# A helical minibinder against the Nup54 helical domain

A lone tyrosine is the only aromatic residue in this site on the nucleoporin Nup54 alpha-helical domain-containing protein from Aureobasidium. It shares a helical surface with leucines and alanines, bordered by arginines and other polar side chains. The binder is an 84-residue helical miniprotein. Every structure and ranking here comes from computational prediction, and none has been measured at the bench.

Target sequence: MPAGDSSDPSTEPVAAESELSIAQMLQAIRRQDTENQRIVNSINLLLEAWQLAVFRLNTLKRRLEAWHPGELDAENVDLDHLARLTRVVQADKYEGDLLSAIMRRIRRLSGTVDELEQLAVKLKTKARADGDSEVRDFAQETEDRMKECHMEAKRITEQIITQREEIMDGL

Starting binder: MLTEEELEELAKLLIKEFGEKGEEYAEKMKELLSNPDVRDMIKDMTPEEAAAYLKMKAPELDDEFFEYVLEILKEFEKEVEARR

Predicted starting complex, target first:
Amino acid sequence: MPAGDSSDPSTEPVAAESELSIAQMLQAIRRQDTENQRIVNSINLLLEAWQLAVFRLNTLKRRLEAWHPGELDAENVDLDHLARLTRVVQADKYEGDLLSAIMRRIRRLSGTVDELEQLAVKLKTKARADGDSEVRDFAQETEDRMKECHMEAKRITEQIITQREEIMDGL
Amino acid sequence: MLTEEELEELAKLLIKEFGEKGEEYAEKMKELLSNPDVRDMIKDMTPEEAAAYLKMKAPELDDEFFEYVLEILKEFEKEVEARR
């Protein structure tokens, strides 16, 4: 049916990446920076929720360990114990599901940081060839920021591991 | 949640399922899901992950509610998958 997208008559497609202009690369860098910030924001929100889930899990575990049948008869003792175990199992599942969501986003952030770093290197090369020192310096700064983002993602991952270990020790 | 229309549908389902509690649940869910950051984040989550996140944001709501929300989210996921 349709004649395809020949409505782009005199321009090369954006897929011809070896010929991106400096302006096109700057725009792509801005888009990727926005995407990176959205991912970072979502990771921070998930970390807050995850820390609450870990706290709740440990609270429920401590209540289970301190549990005493008290005034319950024998049949209700078994049911009450099972209900408390069920709450711990469910809280453990919540913690794991949130951690899964965090780790997926950290992997996605690493990928978008890699893409932006590669774009910054291309921009630096083009700016150097054109003698544009301001764009070259911006590209170098962008590359340096992406290296710091890699280190931050690694730091967050190690923080998660440490916090999980400390909480398990406190049980 | 997803769109304004889907949020309204969820609200109606909650009211039908939980009666007067459903009105409170629907109001709380509308409040949470009106935040564009939350909607954007949940869009990339599985139903299980979304339910876990919402439980931590609204811990005062009971587990019965979140089991129902989980089932609705799974039905939405099936509908999207079937359109592929």

The starting binder engages the site mainly through helices 3 and 4 and the loop between them. Its Met41, Met45, Ala52, Tyr53 and Met56 cover a largely nonpolar strip that runs from the target's Leu45 and Leu46 to that tyrosine, Tyr94. Its Asp44 and Glu49 pair with the target's Arg108 and Arg104, respectively. Each candidate carries one substitution and is compared with the parent, the best design up to that point.

## 1. M45F

M45F ranks far worse than the parent. The binder's Met45 lies in the loop after helix 3 and rests against the target's Leu46. With phenylalanine there, the complex cannot be placed with confidence. Both residues are hydrophobic, so the likely trouble is shape: a rigid ring cannot bend into a space the way methionine can.

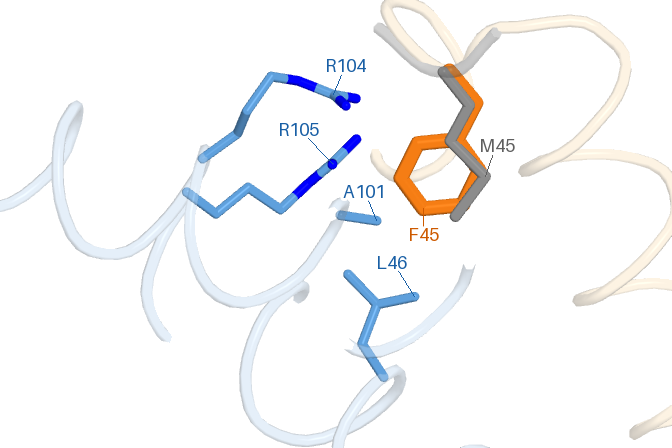
M45F laid onto the parent's pose, with the old side chain in gray, the new one in orange, and target Leu46, Ala101, Arg104 and Arg105 in blue. Each close-up shows one of several predicted models, with close polar atoms joined by dashes; the text counts only contacts that most of the models share.

## 2. M45A

With M45A, the candidate also ranks far worse. Alanine's methyl group probably falls short of the target's Leu46, and no reliable pose emerges. Since both a bulkier and a smaller nonpolar residue fare badly, this loop position seems to need reach as well as flexibility.

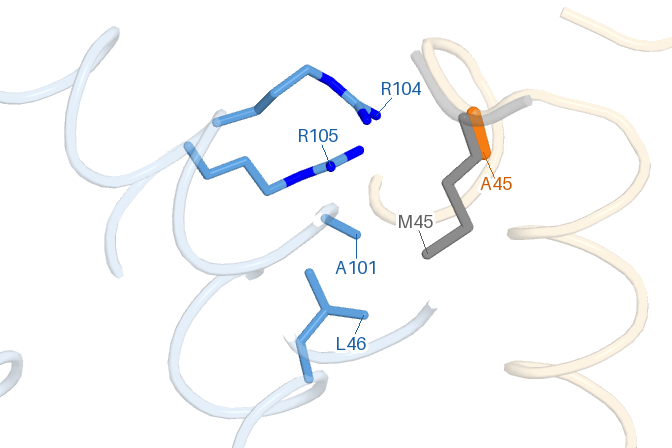
M45A overlaid on the parent's pose, near target Leu46, Ala101, Arg104 and Arg105.

## 3. E49A

E49A falls far below the parent. Glu49, on binder helix 4, lies against the target's Asp97 and Ala101, hydrogen-bonds to Ser100 and forms a salt bridge with Arg104. Alanine has neither the length nor the carboxylate for this job, and the docking becomes uncertain. This substitution cannot tell us which loss matters most.

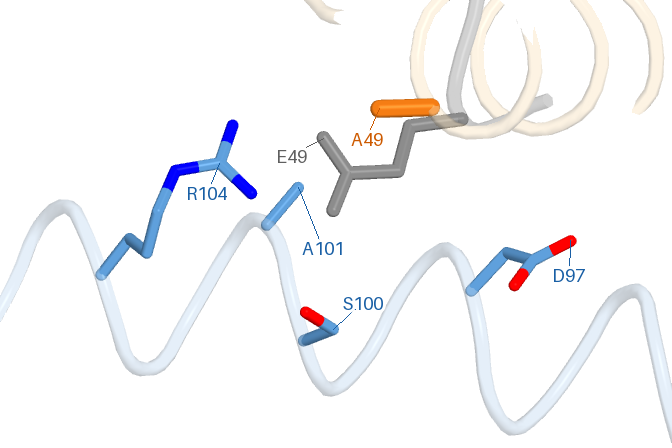
E49A set onto the parent's pose, with target Asp97, Ser100, Ala101 and Arg104.

## 4. M45R

M45R ranks far worse, again leaving no dependable pose. Arginine is long and flexible, but it brings a charge to where the binder's methionine meets the target's Leu46, with the target's Arg104 and Arg105 nearby. Taken together, the substitutions here suggest a need for a slender, uncharged side chain of methionine's length.

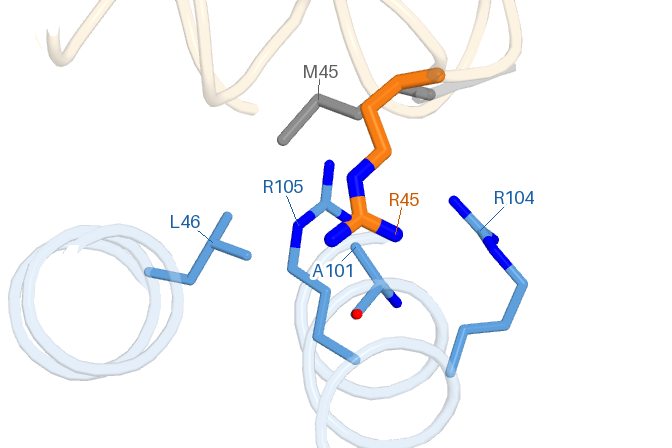
M45R placed on the parent's pose, beside target Leu46, Ala101, Arg104 and Arg105.

## 5. A51R

A51R ranks far better and becomes the parent. Position 51 is on binder helix 4, and neither alanine nor arginine keeps up a contact with the target. The changes appear elsewhere. Binder Val38 now meets target Leu45, while binder Tyr53 leaves target Leu98 and binder Met56 leaves target Ala49. The binder's Lys55 also no longer sits close to the like-charged target Arg56. Arginine may stabilize the binder's own fold or adjust how helix 4 is seated, but the contacts do not establish the cause of so large a gain.

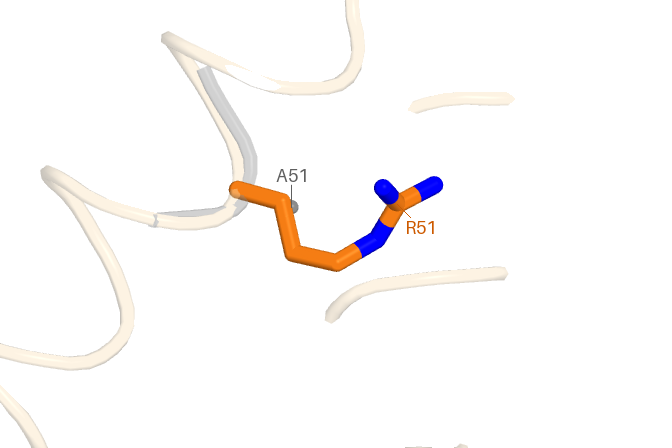
A51R in close-up, with no target residue near enough to draw.

## 6. E67D

Made on the A51R parent, E67D ranks far worse. Glu67, on binder helix 5, has no lasting contact with the target, yet shortening it by one methylene leaves the complex without a trustworthy pose. The interface offers no explanation. Aspartate is a poorer helix former than glutamate, so an effect on the binder's fold is possible.

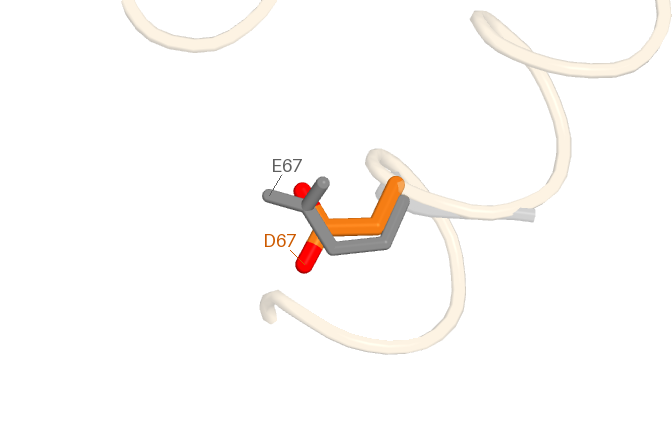
E67D overlaid on the parent's pose, with no target residue within drawing range.

## 7. Y53E

The Y53E candidate ranks far below the parent. Tyr53, on binder helix 4, sits against the target's Ala49, among the leucines of the nonpolar strip. With glutamate, no convincing complex is predicted. Removing a broad aromatic surface and putting a carboxylate in such greasy surroundings is probably costly on both counts.

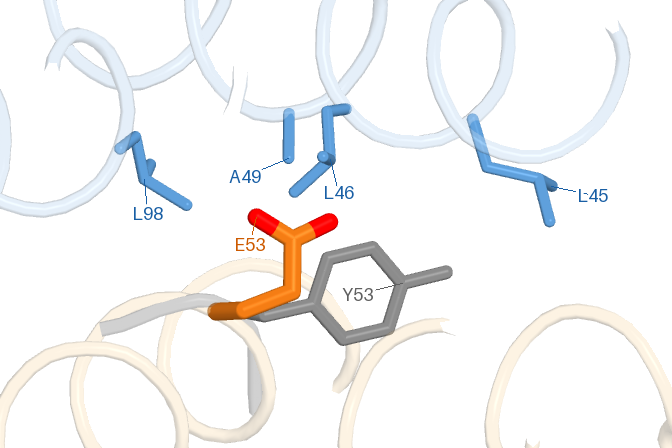
Y53E laid onto the parent's pose, among target Leu45, Leu46, Ala49 and Leu98.

## 8. D44L

D44L comes out far worse. Asp44, at the end of binder helix 3, has a backbone hydrogen bond with the target's Arg104 and a salt bridge with Arg108. With leucine, the binder's placement becomes unreliable. Leucine could in principle keep a backbone bond, so the likelier problem is a nonpolar side chain among the target's arginines, or a disturbed turn into the loop.

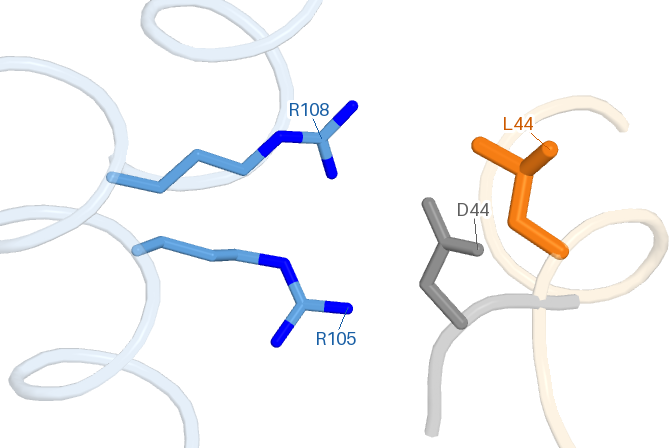
D44L set onto the parent's pose, next to target Arg105 and Arg108.

## 9. D44N

D44N ranks about level with the parent, which stays in place. The binder's Asn44 gives up the salt bridge to target Arg108 but has backbone hydrogen bonds with both Arg104 and Arg105. Binder Asp37 also picks up packing and a hydrogen bond with target Asn41. Set beside leucine, this suggests that position 44 needs a small polar side chain more than it needs a negative charge.

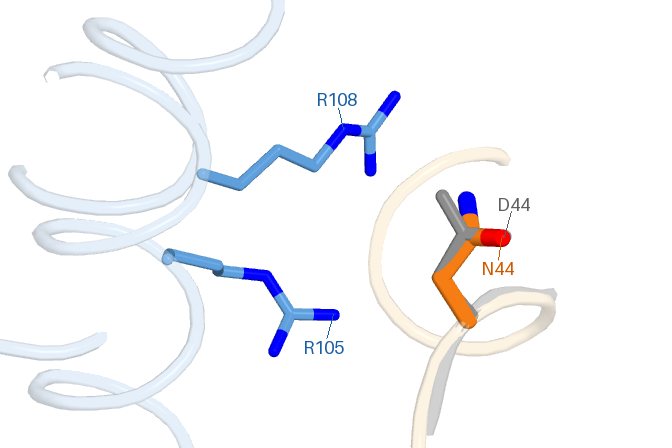
D44N in close-up, with target Arg105 and Arg108.

## 10. M41Y

For M41Y, the ranking is far worse. Met41, on binder helix 3, nestles against the target's Ser42, Leu45 and Leu46, with a backbone hydrogen bond to Arg105. The tyrosine candidate finds no well-defined pose. A stiff ring with a polar tip presumably cannot follow the contours that methionine fits.

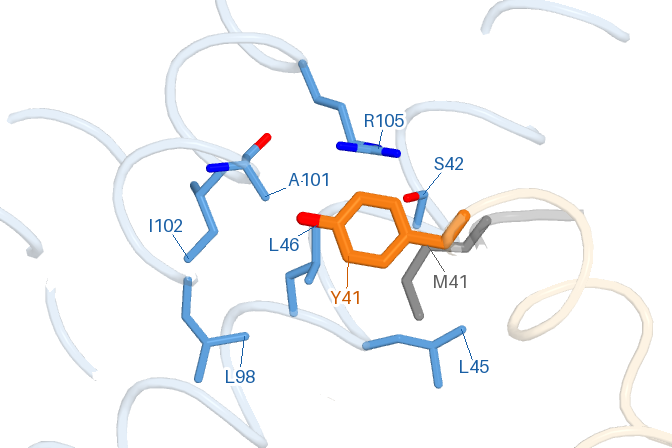
M41Y placed on the parent's pose, surrounded by target Ser42, Leu45, Leu46, Leu98, Ala101, Ile102 and Arg105.

## 11. E49S

E49S ranks far worse than the parent, and the binder shifts on the target. Where glutamate reaches the target's Ser100, Ala101 and Arg104, serine instead touches Tyr94 and hydrogen-bonds to Asp97. The binder's Asp44 trades its salt bridge with target Arg108 for one with Arg104. Binder Asp37 gains a hydrogen bond to target Asn41, and binder Asp40 a backbone hydrogen bond to target Arg105.

The shift also pulls binder Val38 off target Leu45 and binder Met41 off target Ser42, and the new polar contacts do not compensate. Together with the alanine result, this suggests that glutamate's reach and charge help hold the binder in register.

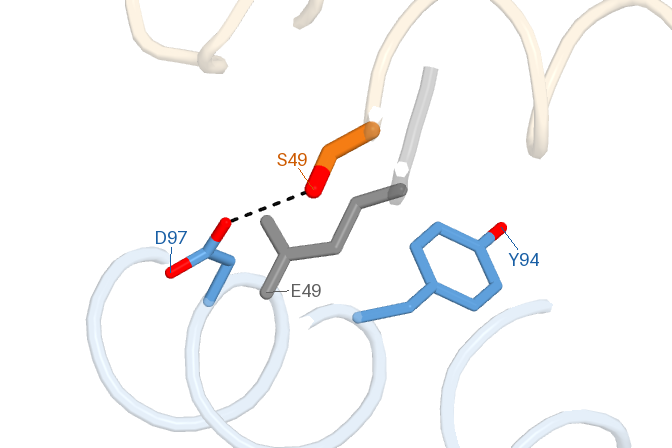
E49S with the parent binder laid onto the new pose, near target Tyr94 and Asp97.

## 12. P59A

P59A drops far down the ranking. Pro59 lies in the loop after binder helix 4 and only grazes the target's Arg56, yet the alanine candidate cannot be docked with any certainty. So faint a contact hardly explains the loss. More plausibly, proline's constrained backbone shapes the loop and helps position the neighboring helices.

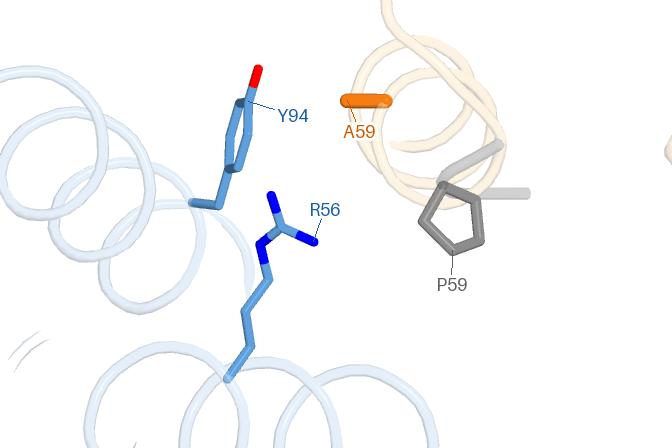
P59A overlaid on the parent's pose, with target Arg56 and Tyr94.

## 13. L7V

L7V ranks better and is carried forward alongside A51R. Position 7 is on binder helix 1, where neither leucine nor valine engages the target consistently. Binder Met56 regains its contact with target Ala49, though binder Lys55 also returns to the vicinity of target Arg56, a pairing of like charges. The smaller side chain may let the binder's helices settle differently, but these mixed changes leave the cause open.

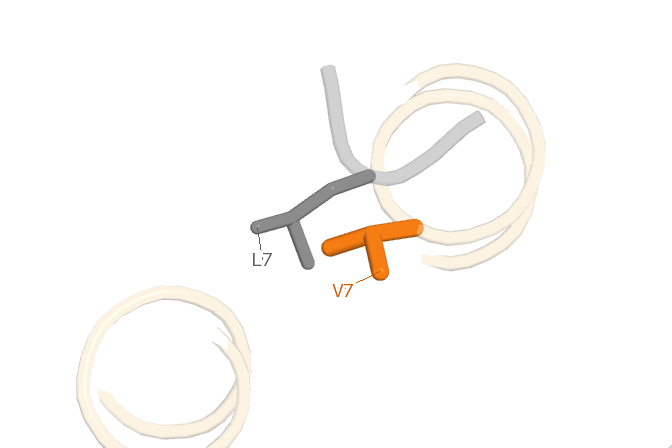
L7V in close-up, with no target residue close enough to show.

## 14. A11V

Against the parent carrying A51R and L7V, A11V ranks worse. This position is one turn further along binder helix 1, and neither residue has a persistent target contact. Binder Asp37 gains packing and a hydrogen bond with target Asn41, and binder Lys55 moves away from target Arg56. Both changes look helpful, so they do not account for the decline. Valine's branched side chain may crowd the fold or suit the helix less well than alanine.

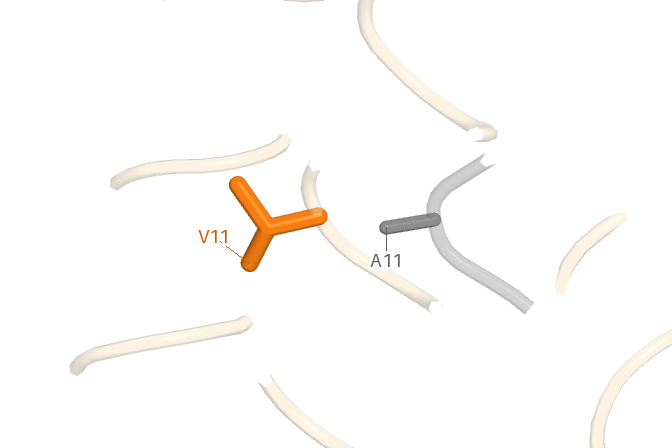
A11V in close-up, too far from the target for any of its residues to appear.

## 15. E4D

The ranking is worse with E4D. Neither acid holds a target contact from this spot near the start of binder helix 1. At the interface, binder Asp37 comes to rest against target Asn41, while binder Asp44 loses a backbone hydrogen bond that the current parent makes with target Arg105. That loss may contribute, although how so distant a substitution brings it about is unclear.

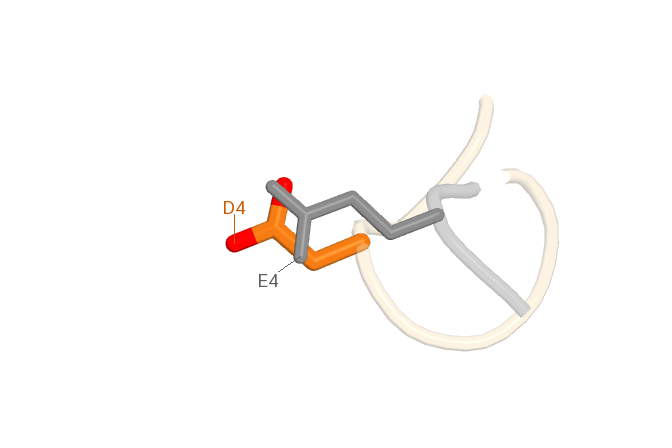
E4D in close-up, with no target residue nearby to draw.

## The final design

The best design carries A51R and L7V. It ranks far better than the starting binder and has a confidently predicted interface, even though neither substituted residue is in steady contact with the target.

Final binder: MLTEEEVEELAKLLIKEFGEKGEEYAEKMKELLSNPDVRDMIKDMTPEEARAYLKMKAPELDDEFFEYVLEILKEFEKEVEARR

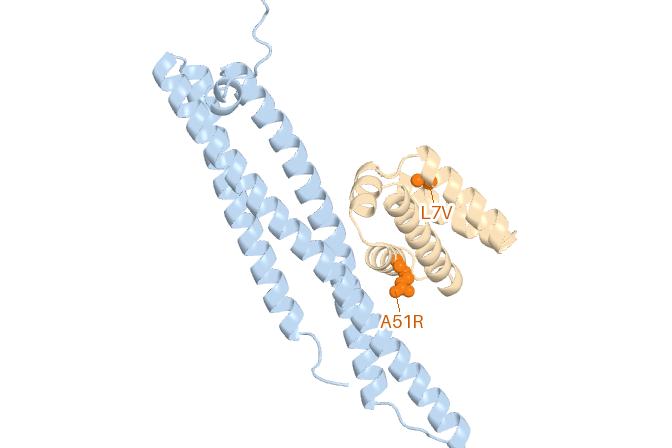
The whole final complex, with the target in pale blue, the binder in pale orange, and the substituted Val7 and Arg51 side chains as orange spheres.

## What this target wants

The predictions favor close nonpolar packing along the target's leucine and alanine strip. The binder's Met41 and Met45 supply flexible, uncharged side chains at target Leu46, and its Tyr53 lays a ring against target Ala49. Binder Val38 covers target Leu45, while binder Ala52 and Met56 meet target Tyr94 and its neighbors, though these positions are untested.

At the polar border, the predictions favor glutamate at binder position 49, reaching target Ser100 and Arg104. Position 44 suits aspartate or asparagine, with backbone hydrogen bonds to target Arg104 and Arg105. The final model also has salt bridges from binder Asp40 to target Arg38 and from binder Lys57 to target Glu48, whose value is likewise untested.

The binder substitutions to avoid are aromatic rings in place of Met41 or Met45, a short or charged residue at 45, leucine at 44, a short side chain at 49 and an acid at 53. Away from the main contacts, the predictions favor Arg51 and Val7 and keeping Glu4, Ala11, Pro59 and Glu67, probably because they shape the fold that presents the binding surface.